# A minibinder on a Streptomyces VWA domain

The surface we are looking at belongs to a VWA domain-containing protein from Streptomyces. It runs from a pair of helices across nearby strands to the C-terminal loop, and mixes hydrophobic side chains with polar groups and exposed backbone. A 65-residue minibinder covers it with its second and third helices.

Here is the target: MYLVLDRSGSMRGYFKDGSAQRLGEQTLALASQFGQDRVRVVFFSTEIDGTGELTGASYENRIDELHASLGRMGRTNYHLAVEEVLALHAKGDDPTGPAFVVFQTDGAPESRTAATAALTAAADRPVFWQFVAFGEHDAKAFDYLRKLTTEGTGGLSNVGFFHAGPAPKDLSDTELYDGLLTVWRP

And here is the starting binder: SYKAELKAMTAEEQQAEMMKYLEIFKELKEANGGNPVETPAEKAVRKVMKEAFEVFMEHQFKENQ

Predicted starting complex, target first:
Amino acid sequence: MYLVLDRSGSMRGYFKDGSAQRLGEQTLALASQFGQDRVRVVFFSTEIDGTGELTGASYENRIDELHASLGRMGRTNYHLAVEEVLALHAKGDDPTGPAFVVFQTDGAPESRTAATAALTAAADRPVFWQFVAFGEHDAKAFDYLRKLTTEGTGGLSNVGFFHAGPAPKDLSDTELYDGLLTVWRP
Amino acid sequence: SYKAELKAMTAEEQQAEMMKYLEIFKELKEANGGNPVETPAEKAVRKVMKEAFEVFMEHQFKENQ
């Protein structure tokens, strides 16, 4: 299981208020319940800011520690995060096996064209991209993600979208897991 | 078998099945006081959840054809 964290400048509040750390903890708990013992973490903004992992032995404040060790926050280059996850999966223990990606963001990609191209190129890989949006429910910034998952607009079959809201740290485990495991129809 | 039943479910039914076992597992963990050594009941539920997640993932990629 992978956790991708948007580290664009607008995310500063969500790192400060513990929303990103809580999502990391909830993601690890879910992975553990599915028999996985770690979550690979990717931070992205203008570039890949860094990578790390969460385990049962190393999760407390771990997202905050990793974030604090990284440089300046930047923009929102989805395509680089997609490419990094695919590279990590290809080097992983089961490169042809299924992977579930919790892709957290608070806004639209810097380049919709690059993001769509990267996700389209990945569509034949056994990787599911579950996007998790932090922010106002009706924000136009999320129209891109809604479009990716809408069948009538050429949506991708291996992409999901869950809007976690403007106070994601307040979601119960049940609410988050229900959103993460929501799938599109055949 | 249970795995065969899971495969016959819709994606929504598979999601609901996983959510049911996530709740059961939470209750078992609470009853065990958060002990990192799993009880037989916790192991059995985790095995079921692992199978359910594997079938759920397989379902996601079947629809890509």
């Amino acid at each position: 299981m992978y956790l991708v964290l948007d580290r664009s400048g607008s995310m500063r509040g969500y790192f400060k208020d513990g929303s990103a750390q809580r999502l990391g903890e909830q993601t690890l708990a879910l992975a553990s319940q599915f028999g996985q013992d770690r979550v690979r973490v990717v931070f992205f903004s203008t570039e890949i800011d860094g990578t790390g992992e969460l385990t049962g032995a190393s999760y407390e404040n771990r997202i905050d520690e990793l974030h604090a060790s990284l440089g300046r926050m930047g923009r929102t280059n989805y395509h680089l995060a997609v490419e990094e996850v695919l590279a990590l999966h290809a080097k992983g223990d089961d490169p042809t096996g299924p992977a579930f990606v919790v892709f957290q963001t608070d806004g639209a990609p810097e380049s919709r064209t690059a993001a769509t191209a990267a996700l389209t190129a990945a569509a034949d890989r056994p990787v599911f991209w579950q996007f998790v949006a932090f922010g106002e429910h009706d924000a136009k910034a999320f129209d891109y993600l809604r479009k990716l998952t809408t069948e009538g607009t050429g949506g991708l079959s291996n992409v999901g979208f869950f809007h976690a809201g403007p106070a994601p740290k307040d979601l119960s485990d049940t609410e988050l897991y229900d959103g993460l495991l929501t799938v599109w129809r055949p | 078998s249970y795995k065969a039943e899971l495969k016959a479910m819709t994606a929504e039914e598979q999601q609901a099945e996983m959510m049911k076992y996530l709740e059961i597992f939470k209750e078992l963990k609470e009853a065990n006081g958060g002990n990192p050594v799993e009880t037989p009941a916790e192991k059995a539920v985790r095995k079921v959840m692992k199978e359910a997640f594997e079938v759920f993932m397989e379902h996601q990629f079947k629809e890509n054809q």

Every complex here is a computed model, and every binding outcome is predicted from those models rather than measured. We build each variant on the best design so far and compare it with that design.

## Binder helix 2 and the target's helices

We begin with M19Y. The binder's Met19 rests against the target's Thr174, Tyr177 and Asp178. The predicted binding outlook is likely negative, so methionine stays. The model cannot place this variant reliably, but a rigid ring may fit poorly where a flexible chain can adapt.

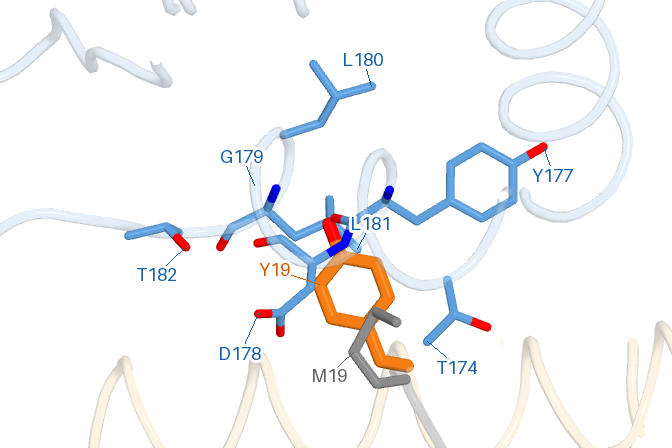
M19Y is laid onto the earlier design's pose near Thr174, Tyr177 and Asp178, with the old side chain gray, the new one orange and target residues blue. These views use one predicted model apiece and draw its polar contacts as dashes; only those that persist from model to model count as bonds in the text.

Next is Q15Y. The binder's Gln15 hydrogen-bonds to the target's Thr182 and to both the side chain and backbone of Asp178, and it touches Leu181. The variant is predicted to bind less tightly than the best design so far. Its pose is uncertain, though tyrosine plausibly cannot reproduce those hydrogen bonds in the same space.

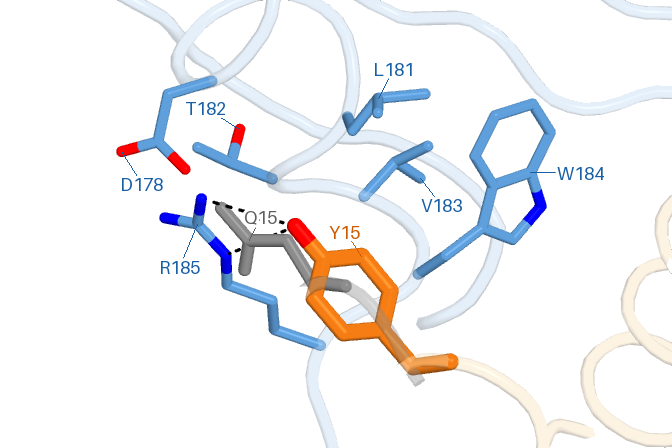
Q15Y is shown with the target's Asp178, Leu181, Thr182 and Val183.

Q15T replaces the same glutamine, with its bonds to Asp178 and Thr182. The modelled interaction suffers, and we keep Gln15. Again there is no dependable structure to inspect. Threonine can form hydrogen bonds, but it may be too short to reach these partners.

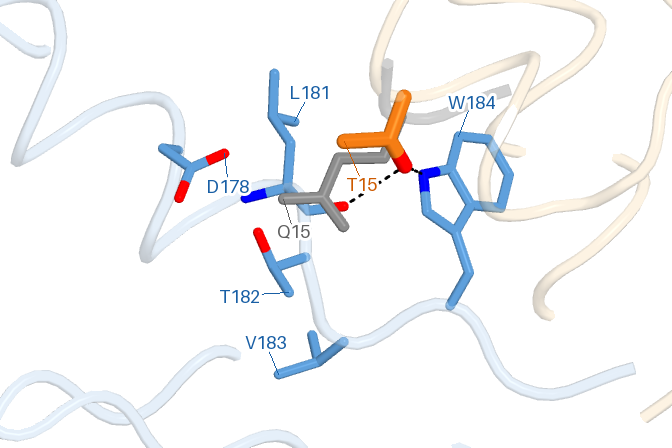
Q15T is shown with the target's Asp178, Leu181 and Thr182.

F25Y adds a hydroxyl to the binder's Phe25, which lies against the target's Gln33. The predicted strength of binding shrinks, so phenylalanine remains. With the variant's placement unresolved, the contacts cannot tell us why.

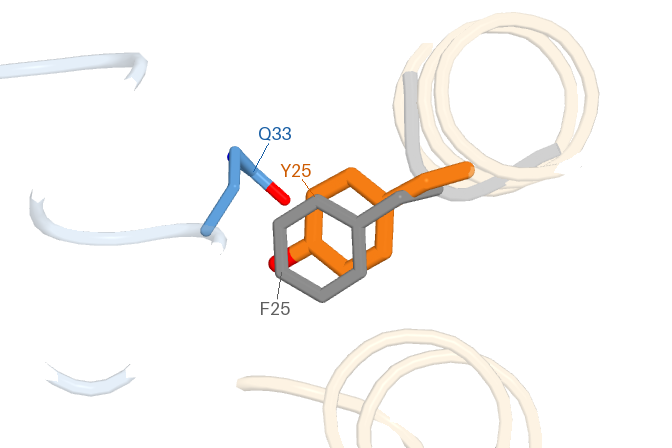
F25Y appears beside the target's Gln33.

Now take L22I. The binder's Leu22 sits among the target's Leu30, Gln33 and Tyr177. On this prediction, the mutation would make binding about the same, and we leave it behind. Ile22 keeps only Tyr177, and the binder's Phe56 loses the target's Leu181. Meanwhile, the binder's Glu23 gains a hydrogen bond to the target's Thr174, which may offset those losses.

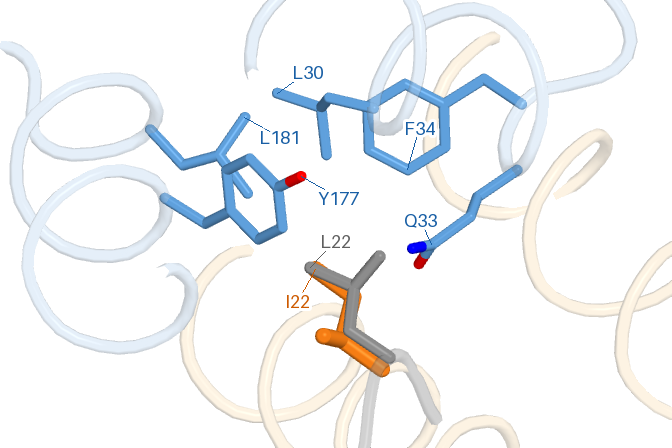
L22I is shown among the target's Leu30, Gln33 and Tyr177.

## Around the target's Phe100, Asp178 and Phe34

M57Y takes us to helix 3, where the binder's Met57 covers the target's Pro98, Ala99 and Phe100. Relative to the best design so far, the mutation is predicted to disfavor complex formation, so we still hold the starting sequence. No trustworthy pose emerges; perhaps the ring is too bulky to lie against this strand.

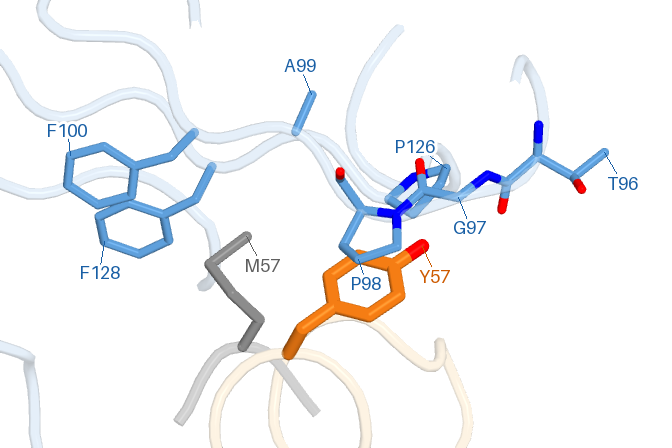
M57Y is laid onto the earlier design's pose beside the target's Pro98, Ala99 and Phe100.

Back on helix 2, Q15K changes the glutamine that bonds to the target's Asp178 and Thr182. The predicted outlook is strongly positive, and this becomes the best design so far. Lys15 keeps the hydrogen bond to the backbone of Asp178 and forms a salt bridge with its side chain. It gives up Thr182 and lies along Leu181 and Val183. Elsewhere, the binder's Phe53 reaches Leu181, among other small rearrangements.

Why lysine? The likely answer is that its long, slender chain suits the hydrophobic neighbors while delivering a positive charge to the aspartate. Glutamine, tyrosine and threonine all lack that combination.

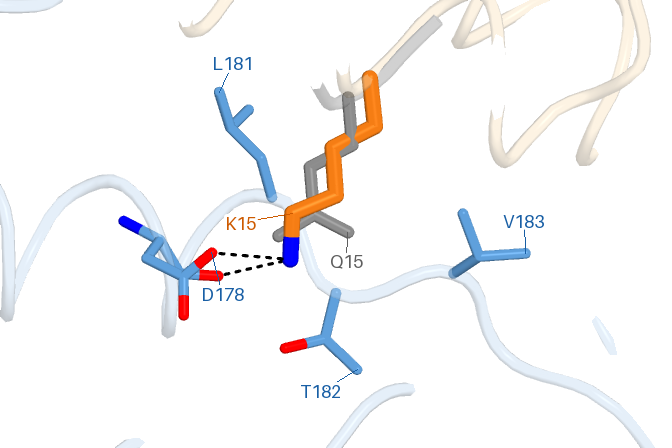
Q15K is shown with the target's Asp178, Leu181, Thr182 and Val183.

With Lys15 in place, we try M49L. The binder's Met49, on helix 3, touches the target's Gln33 and Phe34. The variant is predicted to bind more tightly, and we carry it forward. Leu49 has the same partners, so the contacts alone don't explain the gain. Leucine may fit more snugly, or give up less freedom on binding.

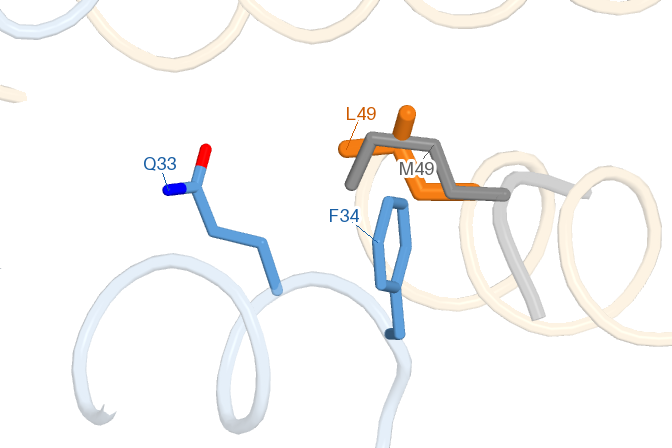
M49L appears against the target's Gln33 and Phe34.

## The rim of the interface

E12I and E23L come together on helix 2. The binder's Glu12 touches the target's Val183, while Glu23 now hydrogen-bonds to the target's Thr174. The computed interaction is essentially unaffected, and neither mutation is kept. Ile12 meets Val183 and Pro186, whereas Leu23 finds no lasting partner. A gain and a loss may cancel, or both may matter little.

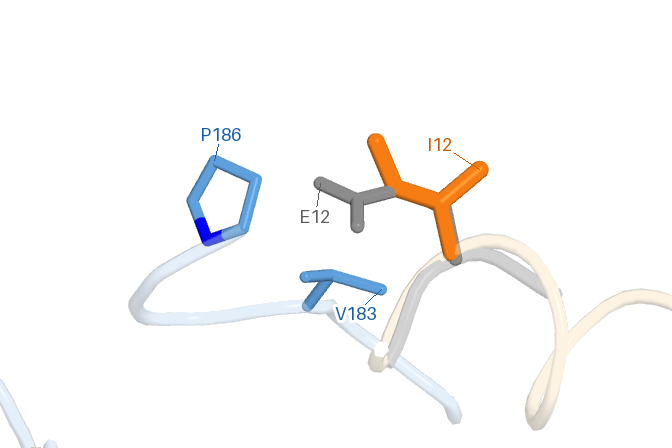
E12I is shown with the target's Val183 and Pro186.

Another variant pairs L22R with N64W. The binder's Leu22 contacts the target's Leu30, Gln33 and Tyr177; Asn64, at the end of helix 3, contacts the target's Ser157 and Trp184. Predicted binding strength shrinks sharply, and we drop the pair.

Arg22 hydrogen-bonds to Gln33 and touches Phe34, while Trp64 spreads over Phe128, Ser157, Asn158 and Val183. The whole binder shifts: Lys15 loses its bond to the backbone of Asp178, and the binder's Glu54 approaches the target's like-charged Asp94. That displacement could explain the penalty, but this variant cannot assign it to either mutation.

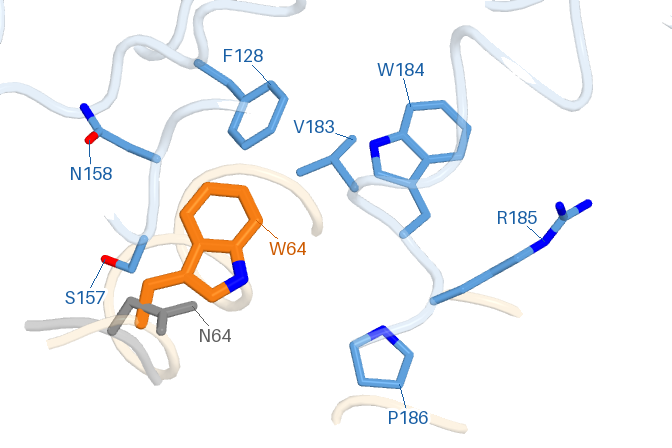
N64W is shown with the target's Phe128, Ser157, Asn158 and Val183.

E23M changes only the binder glutamate that bonds to the target's Thr174. On this prediction, binding would be little different, so Glu23 stays. Methionine merely grazes Thr174, which suggests that the hydrogen bond contributes little.

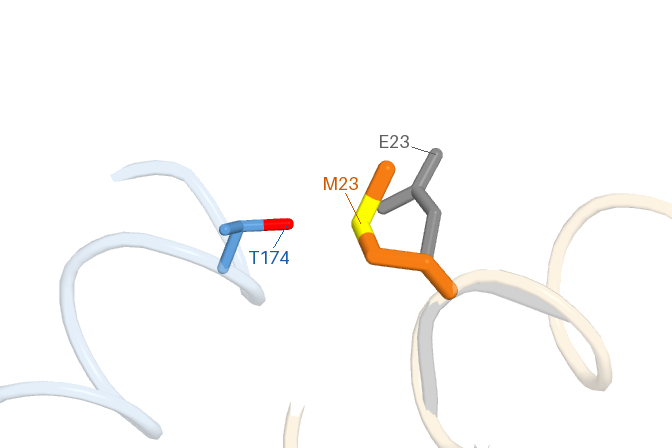
E23M appears beside the target's Thr174.

Now we combine E12V and N64W. On the target, Glu12 touches Val183, and Asn64 touches Ser157 and Trp184. In the model, the pair seems to leave complex formation unaffected, and neither is adopted. Val12 adds contact with Pro186. Trp64 meets Phe128, Ser157 and Asn158 and hydrogen-bonds to the backbone of Ser157. Since tryptophan is tolerated here, suspicion for the earlier loss leans toward Arg22, although we haven't seen that mutation alone.

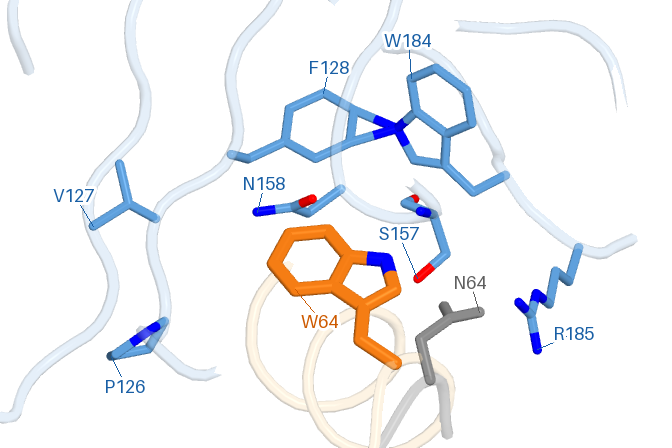
N64W is shown near the target's Phe128, Ser157 and Asn158.

E12W puts a large ring where the binder's Glu12 meets the target's Val183. The predicted outlook is likely neutral, and glutamate stays. Trp12 still touches only Val183, while the binder's Gln60 gains a bond to the backbone of the target's Thr182. Much of the added bulk presumably goes unused.

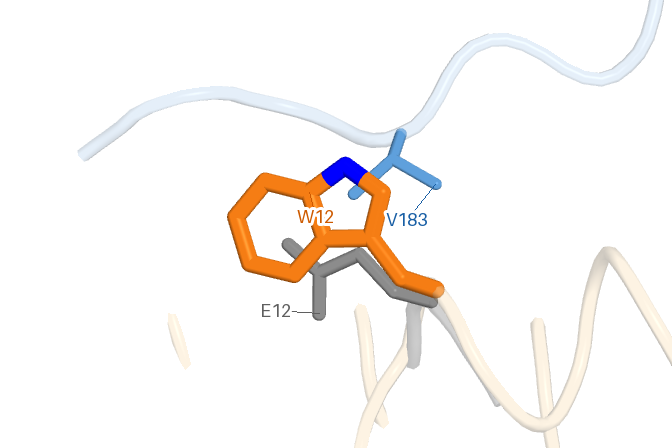
E12W appears beside the target's Val183.

## Binder helix 3 and the target's loops

R46K and F61L lie far apart along helix 3. At this point the binder's Arg46 only brushes the target's Ser32 and Gln33, while Phe61 touches the target's Pro126 and Trp184. The variant is predicted to bind more tightly, so both mutations join the best design so far.

Lys46 hydrogen-bonds to the backbone of Ser32 and leans on Gln33. Leu61 settles among Pro98, Pro126, Val127 and Phe128, and several binder contacts with Trp184 disappear. Both sites look better seated, but we cannot divide the credit between them.

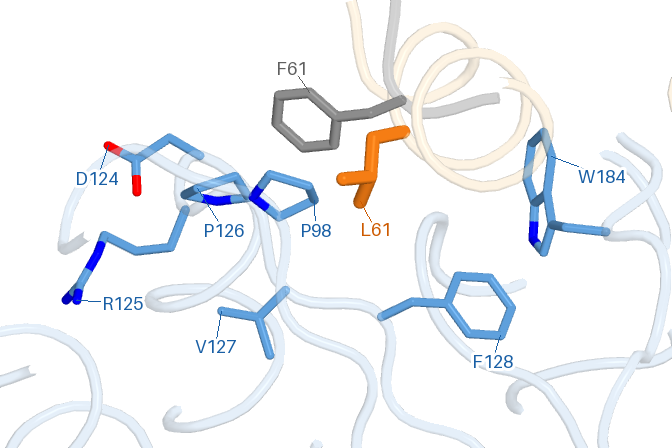
F61L is shown with the target's Pro98, Pro126, Val127, Phe128 and Trp184.

Across on helix 2, we try E12Y. The binder's Glu12 now touches Val183 and forms a salt bridge with Arg185, both in the target's C-terminal loop. The modelled interaction is about unchanged, so we retain glutamate. Tyr12 trades Arg185 for Pro186, and the binder's His59 gains a bond to the backbone of Arg185. Position 12 appears indifferent to quite varied chemistry.

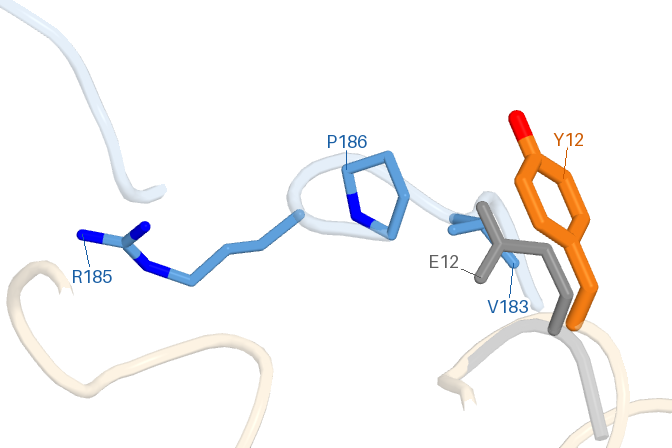
E12Y is shown with the target's Val183, Arg185 and Pro186.

L49P and F53Y change neighboring turns of helix 3. Leu49 contacts the target's Gln33 and Phe34, and Phe53 contacts its Phe34 and Phe100. Expected binding strength falls steeply, and both are discarded. The model offers no reliable pose, so we can only reason from chemistry. Proline may disrupt the helix, and tyrosine may bury a hydroxyl between hydrophobic rings; either or both could be responsible.

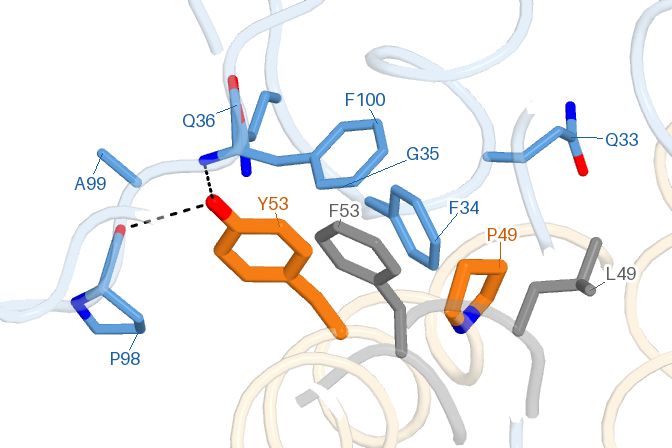
L49P and F53Y are shown with the target's Gln33, Phe34 and Phe100.

Next come A11I and L49Q. The binder's Ala11, on helix 2, touches the target's Val183, and Leu49 touches the target's Gln33 and Phe34. On this prediction, the pair would make binding weaker, so neither is kept. Ile11 retains Val183, but the binder's Phe56 loses it, and Gln49 keeps only Phe34. Crowding near Val183 and a polar amide against Phe34 are both plausible costs.

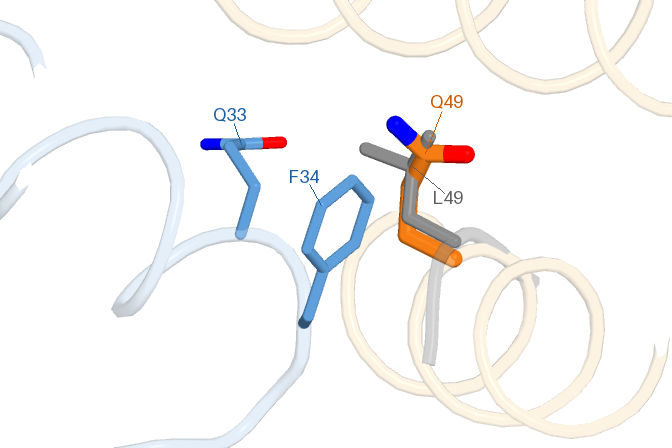
L49Q appears beside the target's Gln33 and Phe34.

Consider F53M with L61Y. The binder's Phe53 meets the target's Phe34 and Phe100, while Leu61 sits among the target's Pro98, Pro126, Val127 and Phe128. Relative to the best design so far, the pair is predicted to disfavor complex formation strongly, and we set it aside.

Met53 keeps both aromatic partners and adds Leu181. Tyr61 leaves Pro98, Val127 and Phe128, lying against Arg125 and Pro126 and bonding to the backbone of Asp124. The cost may come from losing the ring at 53, vacating the hydrophobic site at 61, or both.

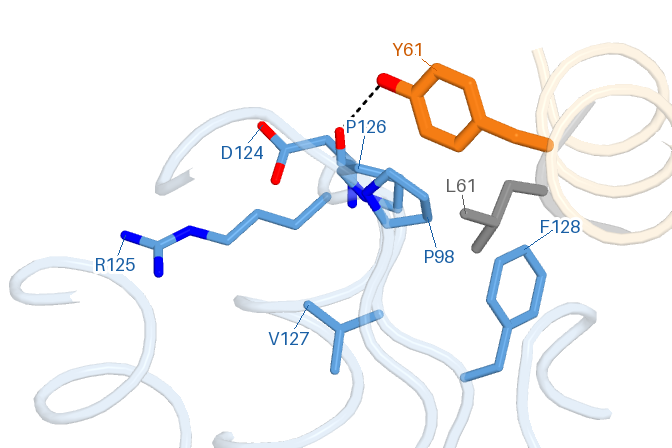
L61Y is shown with the target's Pro98, Asp124, Arg125, Pro126 and Phe128.

## The interface as a whole

The best design overall carries Q15K, R46K, M49L and F61L. It is predicted to bind far better than the start, and its interface is modelled with confidence.

Its sequence is: SYKAELKAMTAEEQKAEMMKYLEIFKELKEANGGNPVETPAEKAVKKVLKEAFEVFMEHQLKENQ

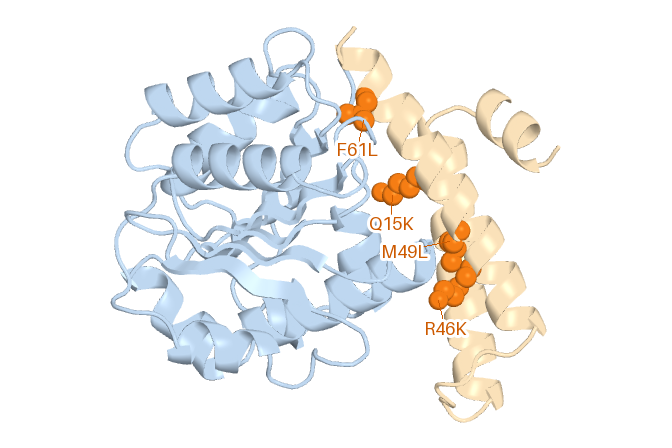
The final complex shows the target in pale blue and the binder in pale orange, with side chains that differ from the start as orange spheres.

So what does this target want? On binder helix 2, the predictions favor lysine at 15, long and positively charged, facing the target's Asp178. Beyond it, hydrophobic Met18, Met19, Leu22 and Phe25 cover the target's helices. Positions 12 and 23 tolerate the changes tried but gain nothing from them.

On helix 3, they favor Leu49 and Phe53 against the target's Phe34, flexible Met57 over its Pro98 and Phe100, and the pairing of Lys46 near its Ser32 backbone with compact Leu61 beside its Pro126 and Phe128.

The predictions argue against tyrosine at binder positions 15, 19, 25 and 57, and threonine at 15. With less certainty, because the mutations come in pairs, they also discourage arginine at 22, proline or glutamine at 49, replacing Phe53, and tyrosine at 61. What they favor overall is a closely fitted hydrophobic face, with a positive charge placed to meet the target's Asp178.